The starting design was an 82-residue minibinder whose two helices lay across a YcxB-like protein from Flavobacterium.

Target sequence (possibly one domain of the protein): MTSKTKKYIIENLKWPITNLDYLGKYFIMFFPFIMIYAGLGKSTDNNVELNLIGAGIISFIYIIYRIESERKFRELLFKKDLSTLEIGKLLEKNGWILTNWSDGVIQLRTNSSYSYESQTVTIIRITKEKILVNTQPNGRPPFTFFKDKLNYNQVKSVLNN

Starting binder: SREEIKKAFLKLIKITKKAEKLYHKKEMEELRKIIKFYEGKSSSEHNKKAVENLKREIEFLKRDFKDYMKMLDFYKEIVEAN

This is the structural model for those sequences.
């Protein structure tokens, strides 16, 4: 993680838009428009056309909402006297894999199952008693289907236990 | 026009497929480097589990990539049919 990106996250509590890991994640935002395009092309059934256009609009709103929600970093307060790397090592005992560490920043991969992808948890140290936590999906899903909340609670449990 | 929109969607799908192939290759290379890092460490139970978990991750990502390419082909068919 660059110093510029870290500063942006600390100031805005979210990932910068320019931090794109892959174009395919953002292509999913165009799927609703393909549905609308297909609906407008149907000439034989007004109900099918309206259903496709409606599904496209609802899908677009939901996808945008979820992507924006998961860009956010959540603050977490804790009282233990731990270095940022020690936080990472405690989370490794929880079964996560430390993949990156730098000054005040660690990244871990969560456990995957055969049927579900891992996520990347990013932790940024703000103060002795405060960190920022974010979960991003690995692979192609545009969002984590609520694993962001589960992972946050797990970090909270580890640090405040 | 409708034909211009159709061409734009087909071009977007084509560009997305190309970009995803490059990112998939890069992601696999990164995971293999992390596996080599943990394999070079002591044969502790922790390091063995980390390698095993990362190998499962690679297999998951292979399936995820295959399914995503199928999904893009499905979108292409929708656009071509309309």
């Amino acid at each position: 993680m660059t110093s510029k990106t870290k500063k942006y996250i600390i100031e805005n509590l979210k990932w910068p838009i320019t931090n794109l890991d892959y174009l395919g994640k953002y292509f999913i935002m165009f799927f609703p428009f393909i549905m609308i395009y297909a609906g407008l092309g149907k000439s034989t059934d007004n109900n099918v056309e309206l259903n496709l256009i409606g599904a496209g609009i609802i899908s677009f709103i939901y996808i945008i909402y979820r992507i924006e929600s998961e860009r956010k970093f959540r603050e977490l307060l804790f009282k233990k006297d731990l270095s940022t790397l020690e936080i990472g090592k405690l989370l490794e005992k929880n079964g996560w894999i430390l993949t990156n560490w730098s000054d005040g920043v660690i990244q871990l991969r969560t456990n995957s199952s055969y049927s579900y992808e891992s996520q990347t948890v990013t932790i940024i140290r703000i103060t002795k008693e405060k960190i920022l936590v974010n979960t991003q999906p690995n692979g192609r899903p545009p969002f984590t289907f609520f694993k962001d909340k589960l992972n946050y609670n797990q970090v909270k449990s580890v640090l405040n236990n | 026009s409708r034909e211009e929109i159709k061409k734009a969607f087909l071009k977007l799908i084509k560009i997305t497929k190309k970009a995803e192939k490059l990112y998939h290759k890069k992601e696999m290379e990164e995971l293999r480097k992390i596996i080599k890092f943990y394999e070079g460490k002591s044969s502790s139970e922790h390091n063995k589990k980390a390698v095993e978990n990362l190998k499962r991750e690679i297999e998951f990502l292979k399936r995820d990539f295959k399914d995503y390419m199928k999904m893009l082909d499905f979108y292409k068919e929708i656009v071509e049919a309309n």

The binder's two ends covered a hydrophobic helical patch formed by target Phe27, Phe30, Phe31, Phe33, Ile34 and Tyr37. Its middle rested on strands bearing target Ile97, Trp101 and Arg109, and met polar loops around target Ser118 and Arg140. All structures and outcomes here reflect how a prediction model saw the interface, and none came from the lab. Mutations were always in the binder, and each variant was built on and compared with the best design so far, called the template.

The first mutation was glutamate 20 to aspartate, in helix 1, where the glutamate had only grazed target Gly24 and Lys25. This variant came out ahead in the prediction and became the template. Asp20 formed a salt bridge with target Arg140, so the shorter side chain probably placed its negative charge more usefully.

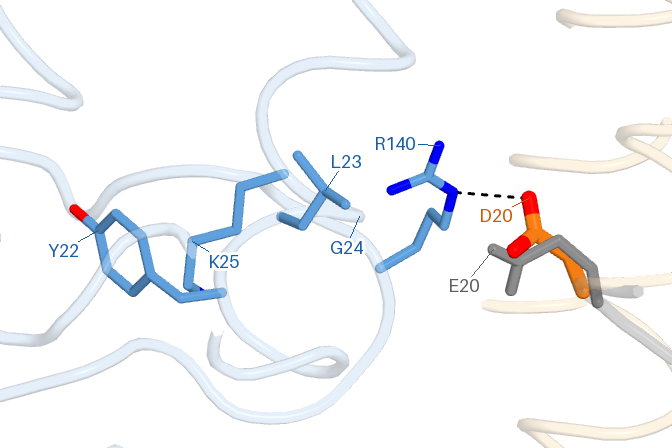
Glutamate 20 (gray) to aspartate (orange), with target Gly24, Lys25 and Arg140 in blue. Here and below, any dashes link polar atoms that lie close in one sampled model; a bond that most other predictions lack is treated as absent in the text.

Arginine 2 to histidine, aspartate 20 to tyrosine, leucine 54 to tryptophan and tyrosine 68 to lysine came together. Arg2 had hydrogen-bonded to the backbone of target Tyr37, Leu54 had touched target Ile97, and the other two had met target Arg140. Computed binding went down sharply. The binder could not be placed reliably, perhaps because several separate footholds were disturbed at once.

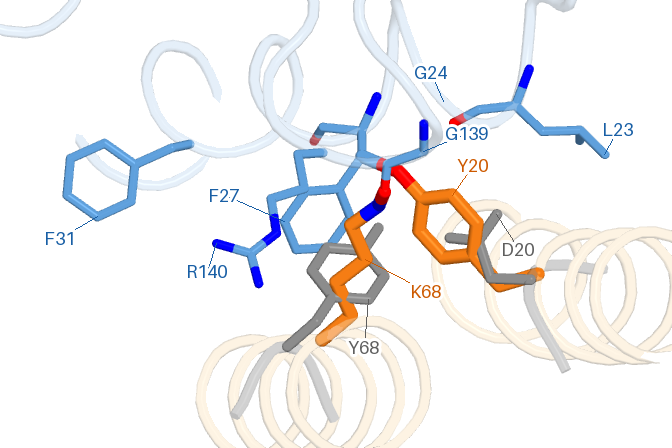
Tyrosine 68 to lysine and aspartate 20 to tyrosine, with target Phe27, Phe31 and Arg140.

The next variant carried leucine 12 to alanine, aspartate 20 to lysine, tyrosine 23 to arginine and phenylalanine 60 to tryptophan. On the target, Leu12 had touched Phe27 and Phe30, Asp20 had paired with Arg140, Tyr23 had brushed Gly139, and Phe60 had covered Tyr116 and Glu117. The set was predicted to be damaging. Lys20 made no salt bridge and Arg23 sat beside target Lys25, suggesting that positive charge suited this already basic region poorly.

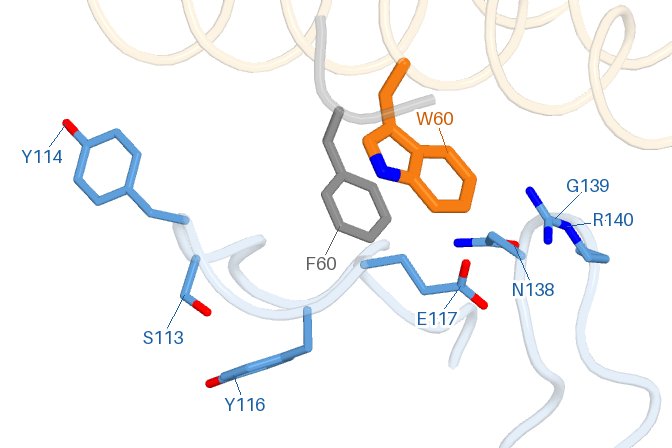
Phenylalanine 60 to tryptophan, with target Tyr116 and Glu117.

Arginine 2 to tryptophan was combined with glutamate 27 to glutamine, lysine 33 to glutamine and asparagine 53 to histidine. Arg2 had held target Tyr37 and Glu27 had paired with target Arg109, while Asn53 had skimmed target Ile97 and Asn111 and Lys33 had no regular partner. Computed binding stayed about level, and the template was kept. Trp2 lay against target Tyr37, Leu40 and Gly41, and His53 against target Ile97, which may have offset the lost salt bridge.

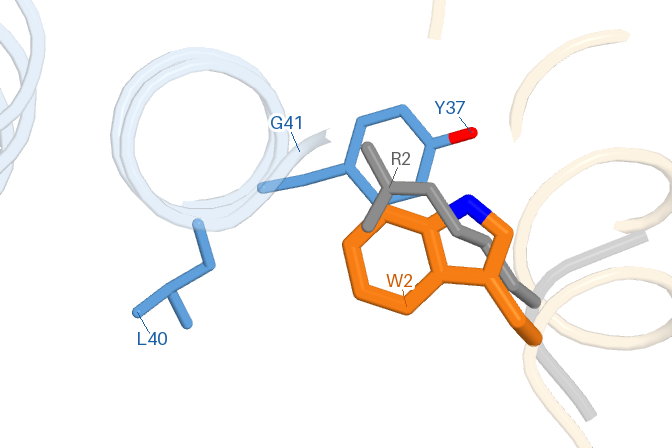
Arginine 2 to tryptophan, with target Tyr37, Leu40 and Gly41.

Arginine 2 to isoleucine and phenylalanine 37 to valine replaced residues that had rested on target Tyr37 and Trp101, respectively. The pair came out behind in the prediction. Ile2 hardly reached its partner, Val37 had none, and binder Tyr38 lost its hydrogen bond to the backbone of target Leu98. Both branched side chains were probably too short for these sites.

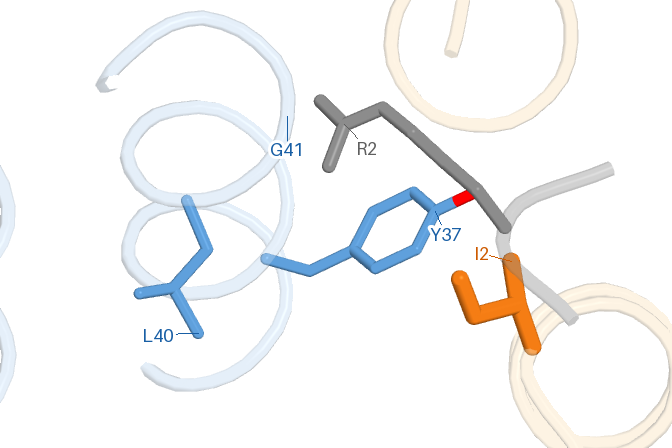
Arginine 2 to isoleucine, with target Tyr37, Leu40 and Gly41.

Leucine 12 to tryptophan and threonine 16 to serine followed, on the face of helix 1 where Leu12 had touched target Phe27 and both had touched target Phe30. Computed binding went up, and both mutations were carried forward. Trp12 spread over target Phe27, Phe30, Phe31 and Ile34 and hydrogen-bonded to the target's backbone, while Ser16 made little contact. Broader hydrophobic coverage was a plausible cause, though neither mutation was tried alone.

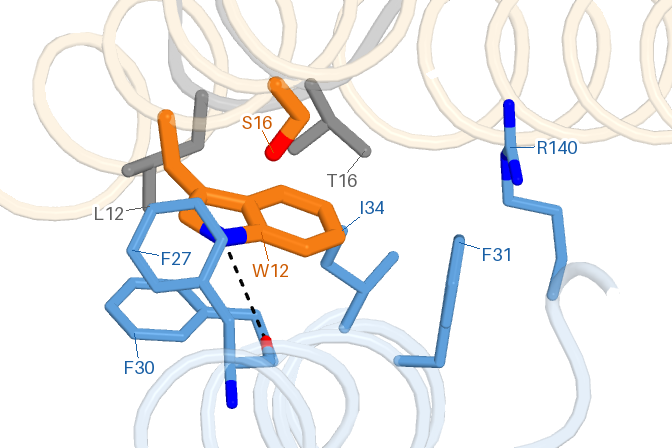
Leucine 12 to tryptophan and threonine 16 to serine, with target Phe27, Phe30, Phe31 and Ile34.

Asparagine 82 to alanine changed the binder's C-terminal residue, which had rested on target Tyr37 and Ala38 and bonded to that tyrosine through its own backbone. The mutation was predicted to be severely damaging. Ala82 kept no lasting contact, and binder Arg2 also lost its hydrogen bond to target Tyr37. The asparagine may have helped seat both ends of the binder around that ring.

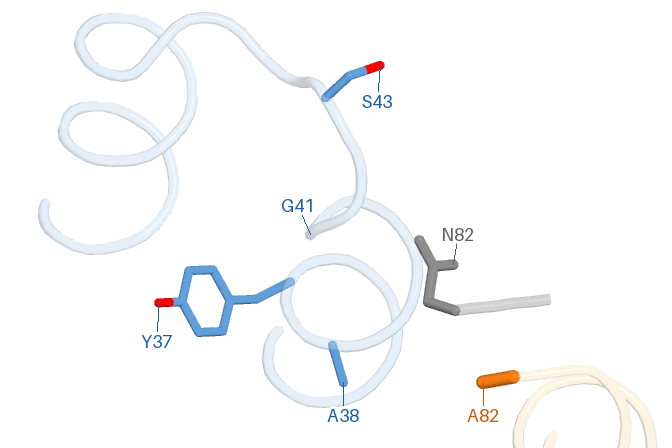
Asparagine 82 to alanine, with target Tyr37 and Ala38.

Alanine 19 to valine was paired with tyrosine 75 to phenylalanine. Ala19 had lacked a consistent partner, and Tyr75, in helix 2, had touched target Phe31 and Ile34. The pair was predicted to be tolerated, with no clear gain, and was not adopted. Phe75 kept the same partners and Val19 reached target Phe27, but binder Trp12 lost some packing, so the changes may have cancelled.

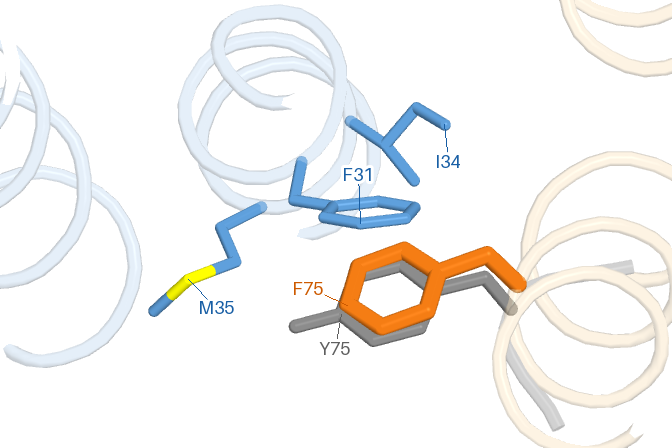
Tyrosine 75 to phenylalanine, with target Phe31, Ile34 and Met35.

Another variant joined phenylalanine 9 to valine, leucine 61 to serine, methionine 71 to phenylalanine and asparagine 82 to threonine. On the target, Phe9 had nestled among Phe30, Phe33, Ile34 and Tyr37, Leu61 had lightly met Arg109, Met71 had touched Phe31, and Asn82 had held Tyr37 and Ala38. It fell far behind in the prediction, with no dependable placement. Losing Asn82 had already been costly, and shrinking Phe9 probably added to the harm.

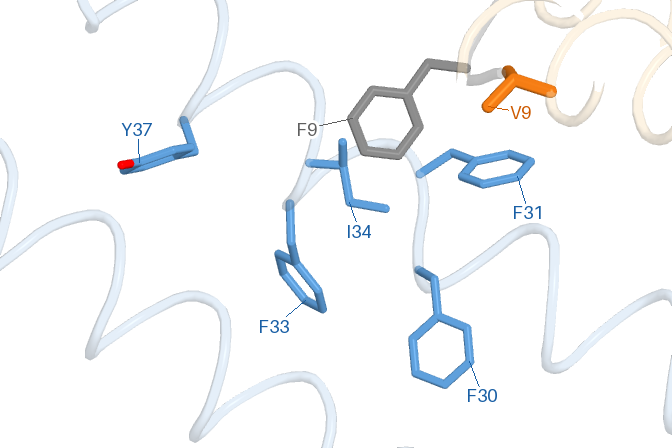
Phenylalanine 9 to valine, with target Phe30, Phe33, Ile34 and Tyr37.

Tyrosine 75 to phenylalanine returned alongside glutamate 57 to aspartate. Tyr75 had still faced target Phe31 and Ile34, and Glu57 had made a salt bridge to target Arg109 and a hydrogen bond to target Ser118. This pair was predicted to be advantageous and entered the template. Asp57 kept both polar links, binder Asn53 and Arg56 gained hydrogen bonds to target Ser112, and Phe75 added target Met35. The shorter acid may have drawn helix 2 toward the target's loop.

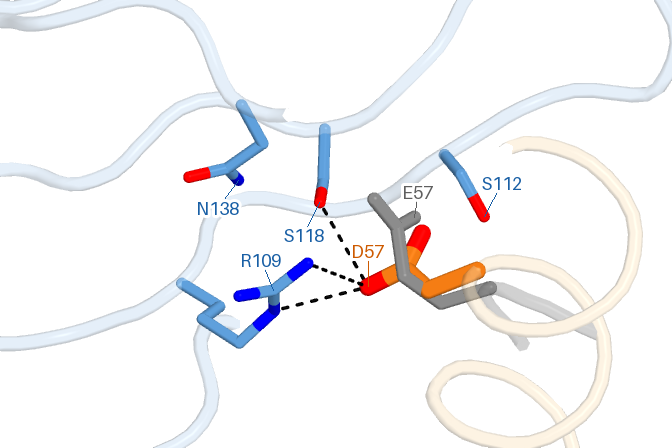
Glutamate 57 to aspartate, with target Arg109, Ser112 and Ser118.

Next came tryptophan 12 to alanine, lysine 18 to glutamate, aspartate 20 to glutamine and tyrosine 68 to serine. Trp12 had covered target Phe30, Phe31 and Ile34, Asp20 had paired with target Arg140, Tyr68 had touched target Phe31 and Arg140, and Lys18 had been unengaged. The variant came out ahead in the prediction, and all four mutations were kept. Ala12 still touched target Phe30, Gln20 and Ser68 met target Phe27, and binder Gln20 and Ser16 hydrogen-bonded to the backbone of target Gly24 and Leu23, respectively. Removing bulk may have let helix 1 settle into a different fit.

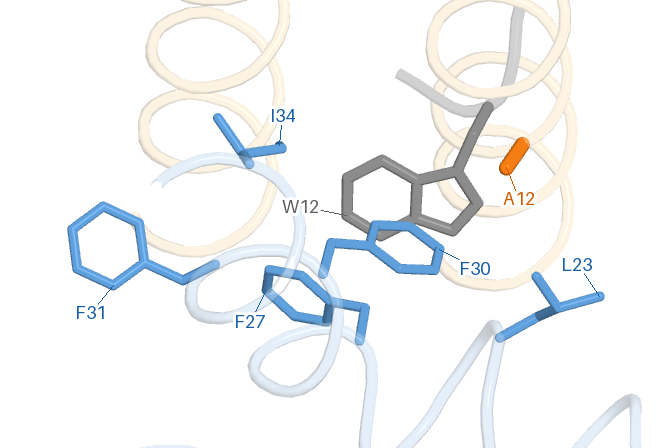
Tryptophan 12 to alanine, with target Phe27, Phe30, Phe31 and Ile34.

Serine 68 to tyrosine and methionine 71 to phenylalanine altered neighbors of target Phe27, the methionine having also touched target Ile28. Computed binding went down. The new rings found target Ile28, Phe31 and Arg140, but binder Ala12 and Ser16 left target Phe30. In this template, extra bulk on helix 2 seemed to shift helix 1 out of place.

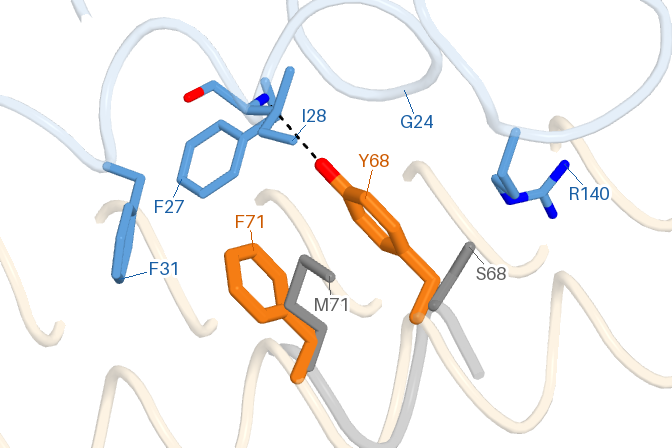
Serine 68 to tyrosine and methionine 71 to phenylalanine, with target Phe27, Ile28, Phe31 and Arg140.

Aspartate 57 to threonine was tried alone, at the residue linking to target Arg109 and Ser118. It came out behind in the prediction. Thr57 hydrogen-bonded to target Ser112 and gave up both earlier links. Binder Glu27 picked up a salt bridge to the arginine, yet the result suggested that an acid was wanted at position 57 itself.

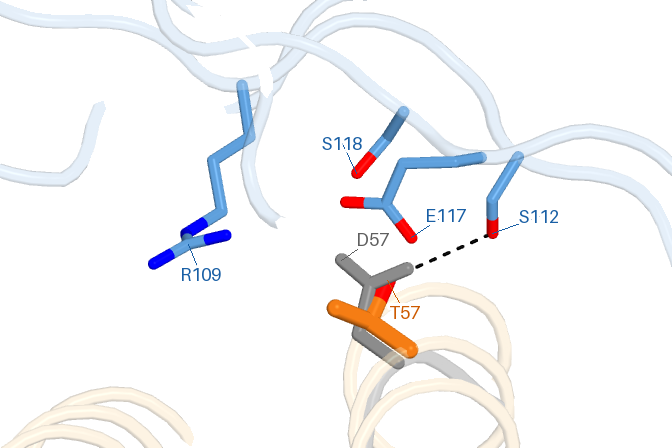
Aspartate 57 to threonine, with target Arg109, Ser112 and Ser118.

Phenylalanine 9 to glutamine came with leucine 31 to isoleucine. Phe9 had pressed against target Phe33, Ile34 and Tyr37, and Leu31 against target Arg109. Computed binding dropped steeply. Ile31 kept its contact, whereas Gln9 only grazed target Ile34 and binder Arg2 lost its hydrogen bond. Replacing a ring with a polar amide in a hydrophobic site was the likelier cause.

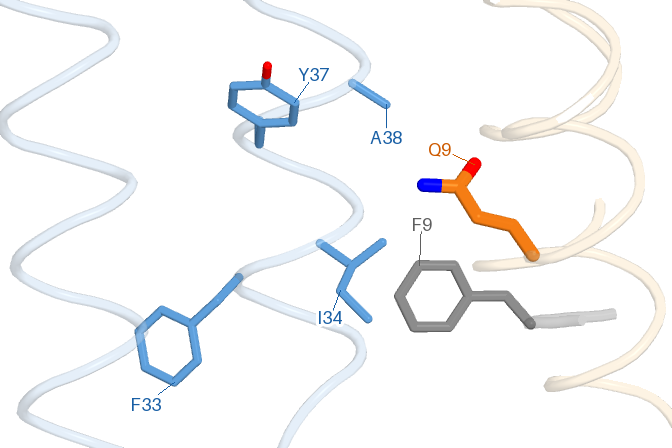
Phenylalanine 9 to glutamine, with target Phe33, Ile34 and Tyr37.

Tyrosine 23 to threonine, arginine 56 to glutamine, aspartate 57 to tyrosine and phenylalanine 75 to tyrosine were made together. The first three had bonded to target Asp21, Ser112 and Arg109, respectively, and Phe75 had lain among target Phe27, Phe30, Phe31 and Ile34. The set was predicted to be highly damaging. No trustworthy arrangement emerged to explain why, though losing the acid at position 57 probably contributed.

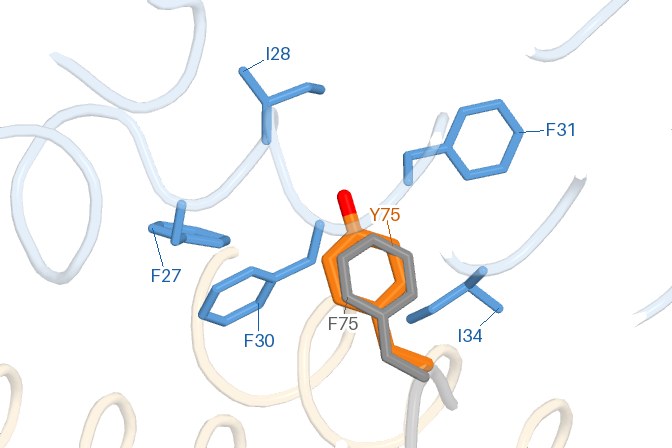
Phenylalanine 75 to tyrosine, with target Phe27, Phe30, Phe31 and Ile34.

A further variant combined alanine 19 to valine, tyrosine 23 to glutamate, glutamate 30 to tyrosine and lysine 41 to leucine. Ala19 had brushed target Leu20 and Gly24, Tyr23 had hydrogen-bonded to target Asp21, and the other two had no stable partners. Computed binding went up, making this the template. Val19 touched target Leu23, Glu23 formed a salt bridge with target Arg140, and Tyr30 hydrogen-bonded to target Thr99, while Leu41 stayed free in the binder's loop. Any of the new contacts could have helped.

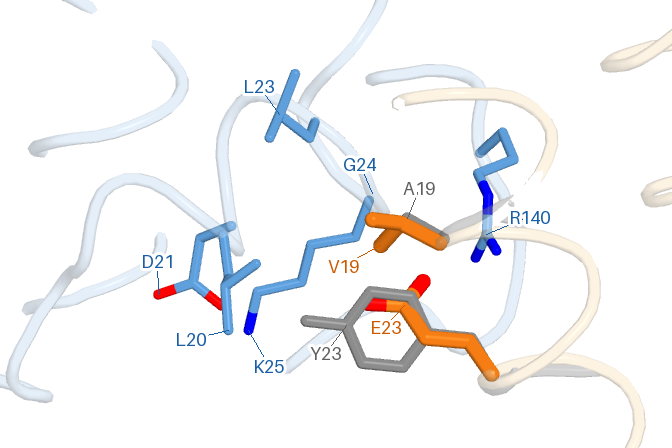
Tyrosine 23 to glutamate and alanine 19 to valine, with target Asp21, Leu23 and Arg140.

Arginine 2 to methionine, phenylalanine 9 to tyrosine, glutamate 27 to alanine and aspartate 64 to glutamate followed. Arg2 and Phe9 had both engaged target Tyr37, Glu27 had skimmed target Arg140, and Asp64 had touched target Gly139 near the like charge of target Glu117. The variant came out far behind in the prediction and could not be positioned with confidence. A lost hydrogen bond at position 2 or a buried hydroxyl at position 9 might have been responsible.

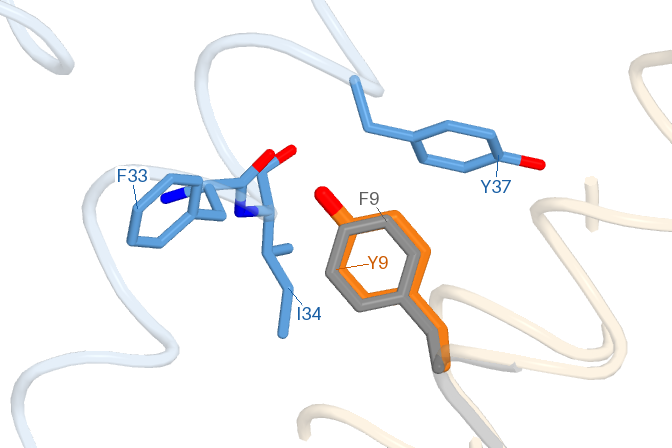
Phenylalanine 9 to tyrosine, laid onto the template's pose, with target Phe33, Ile34 and Tyr37.

Leucine 31 to aspartate changed a helix 1 residue that had leaned on target Arg109. The mutation was predicted to be tolerated, and the template stood. Asp31 formed a salt bridge with the arginine, while binder Leu54 left target Ile97. The new charge pair apparently only made up for the lost packing.

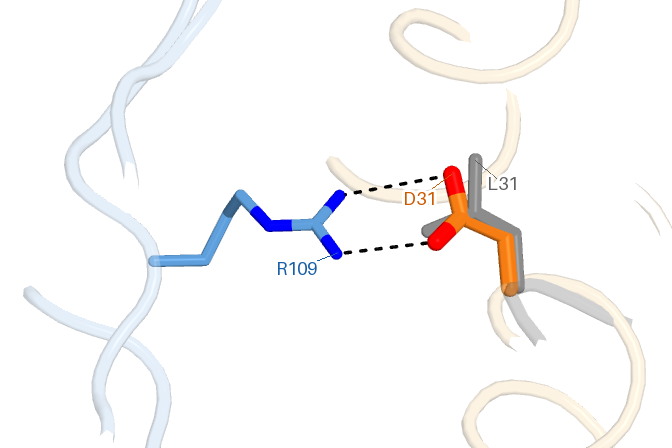
Leucine 31 to aspartate, with target Arg109.

The best design overall was the template that introduced Val19, Glu23, Tyr30 and Leu41, having inherited Ala12, Ser16, Glu18, Gln20, Asp57, Ser68 and Phe75. It came out far ahead of the start in the prediction, with a confidently modelled interface.

Final binder: SREEIKKAFLKAIKISKEVQKLEHKKEMEYLRKIIKFYEGLSSSEHNKKAVENLKRDIEFLKRDFKDSMKMLDFFKEIVEAN

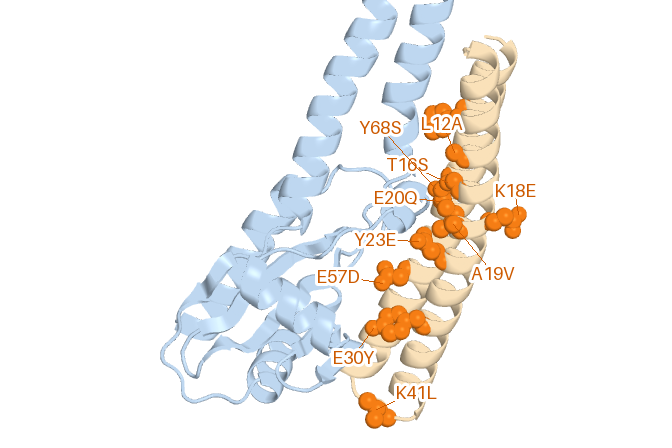
The final complex, with the target pale blue, the binder pale orange and side chains that differ from the start as orange spheres.

Against this target, the predictions favored enclosing target Tyr37 with binder Phe9, Asn82 and a long, hydrogen-bonding residue at position 2, either arginine or tryptophan. Over the rest of the hydrophobic patch they favored binder Phe75 and Met71 with small residues at positions 12, 16 and 68, although tryptophan at 12 suited an earlier template. On the polar side they favored an acid at binder position 57 for target Arg109, and an acid at 20 or 23 reaching target Arg140 featured in predicted gains. Binder Phe37, Tyr38 and Leu54 covered the target's strands, where binder position 31 accepted leucine or aspartate.

The clearest things to avoid, each predicted to be damaging alone, were alanine at binder position 82 and threonine at 57. Evidence from combined mutations also argued against replacing binder Phe9, shortening positions 2 and 37, placing positive charges at 20 and 23, and putting large rings at both 68 and 71.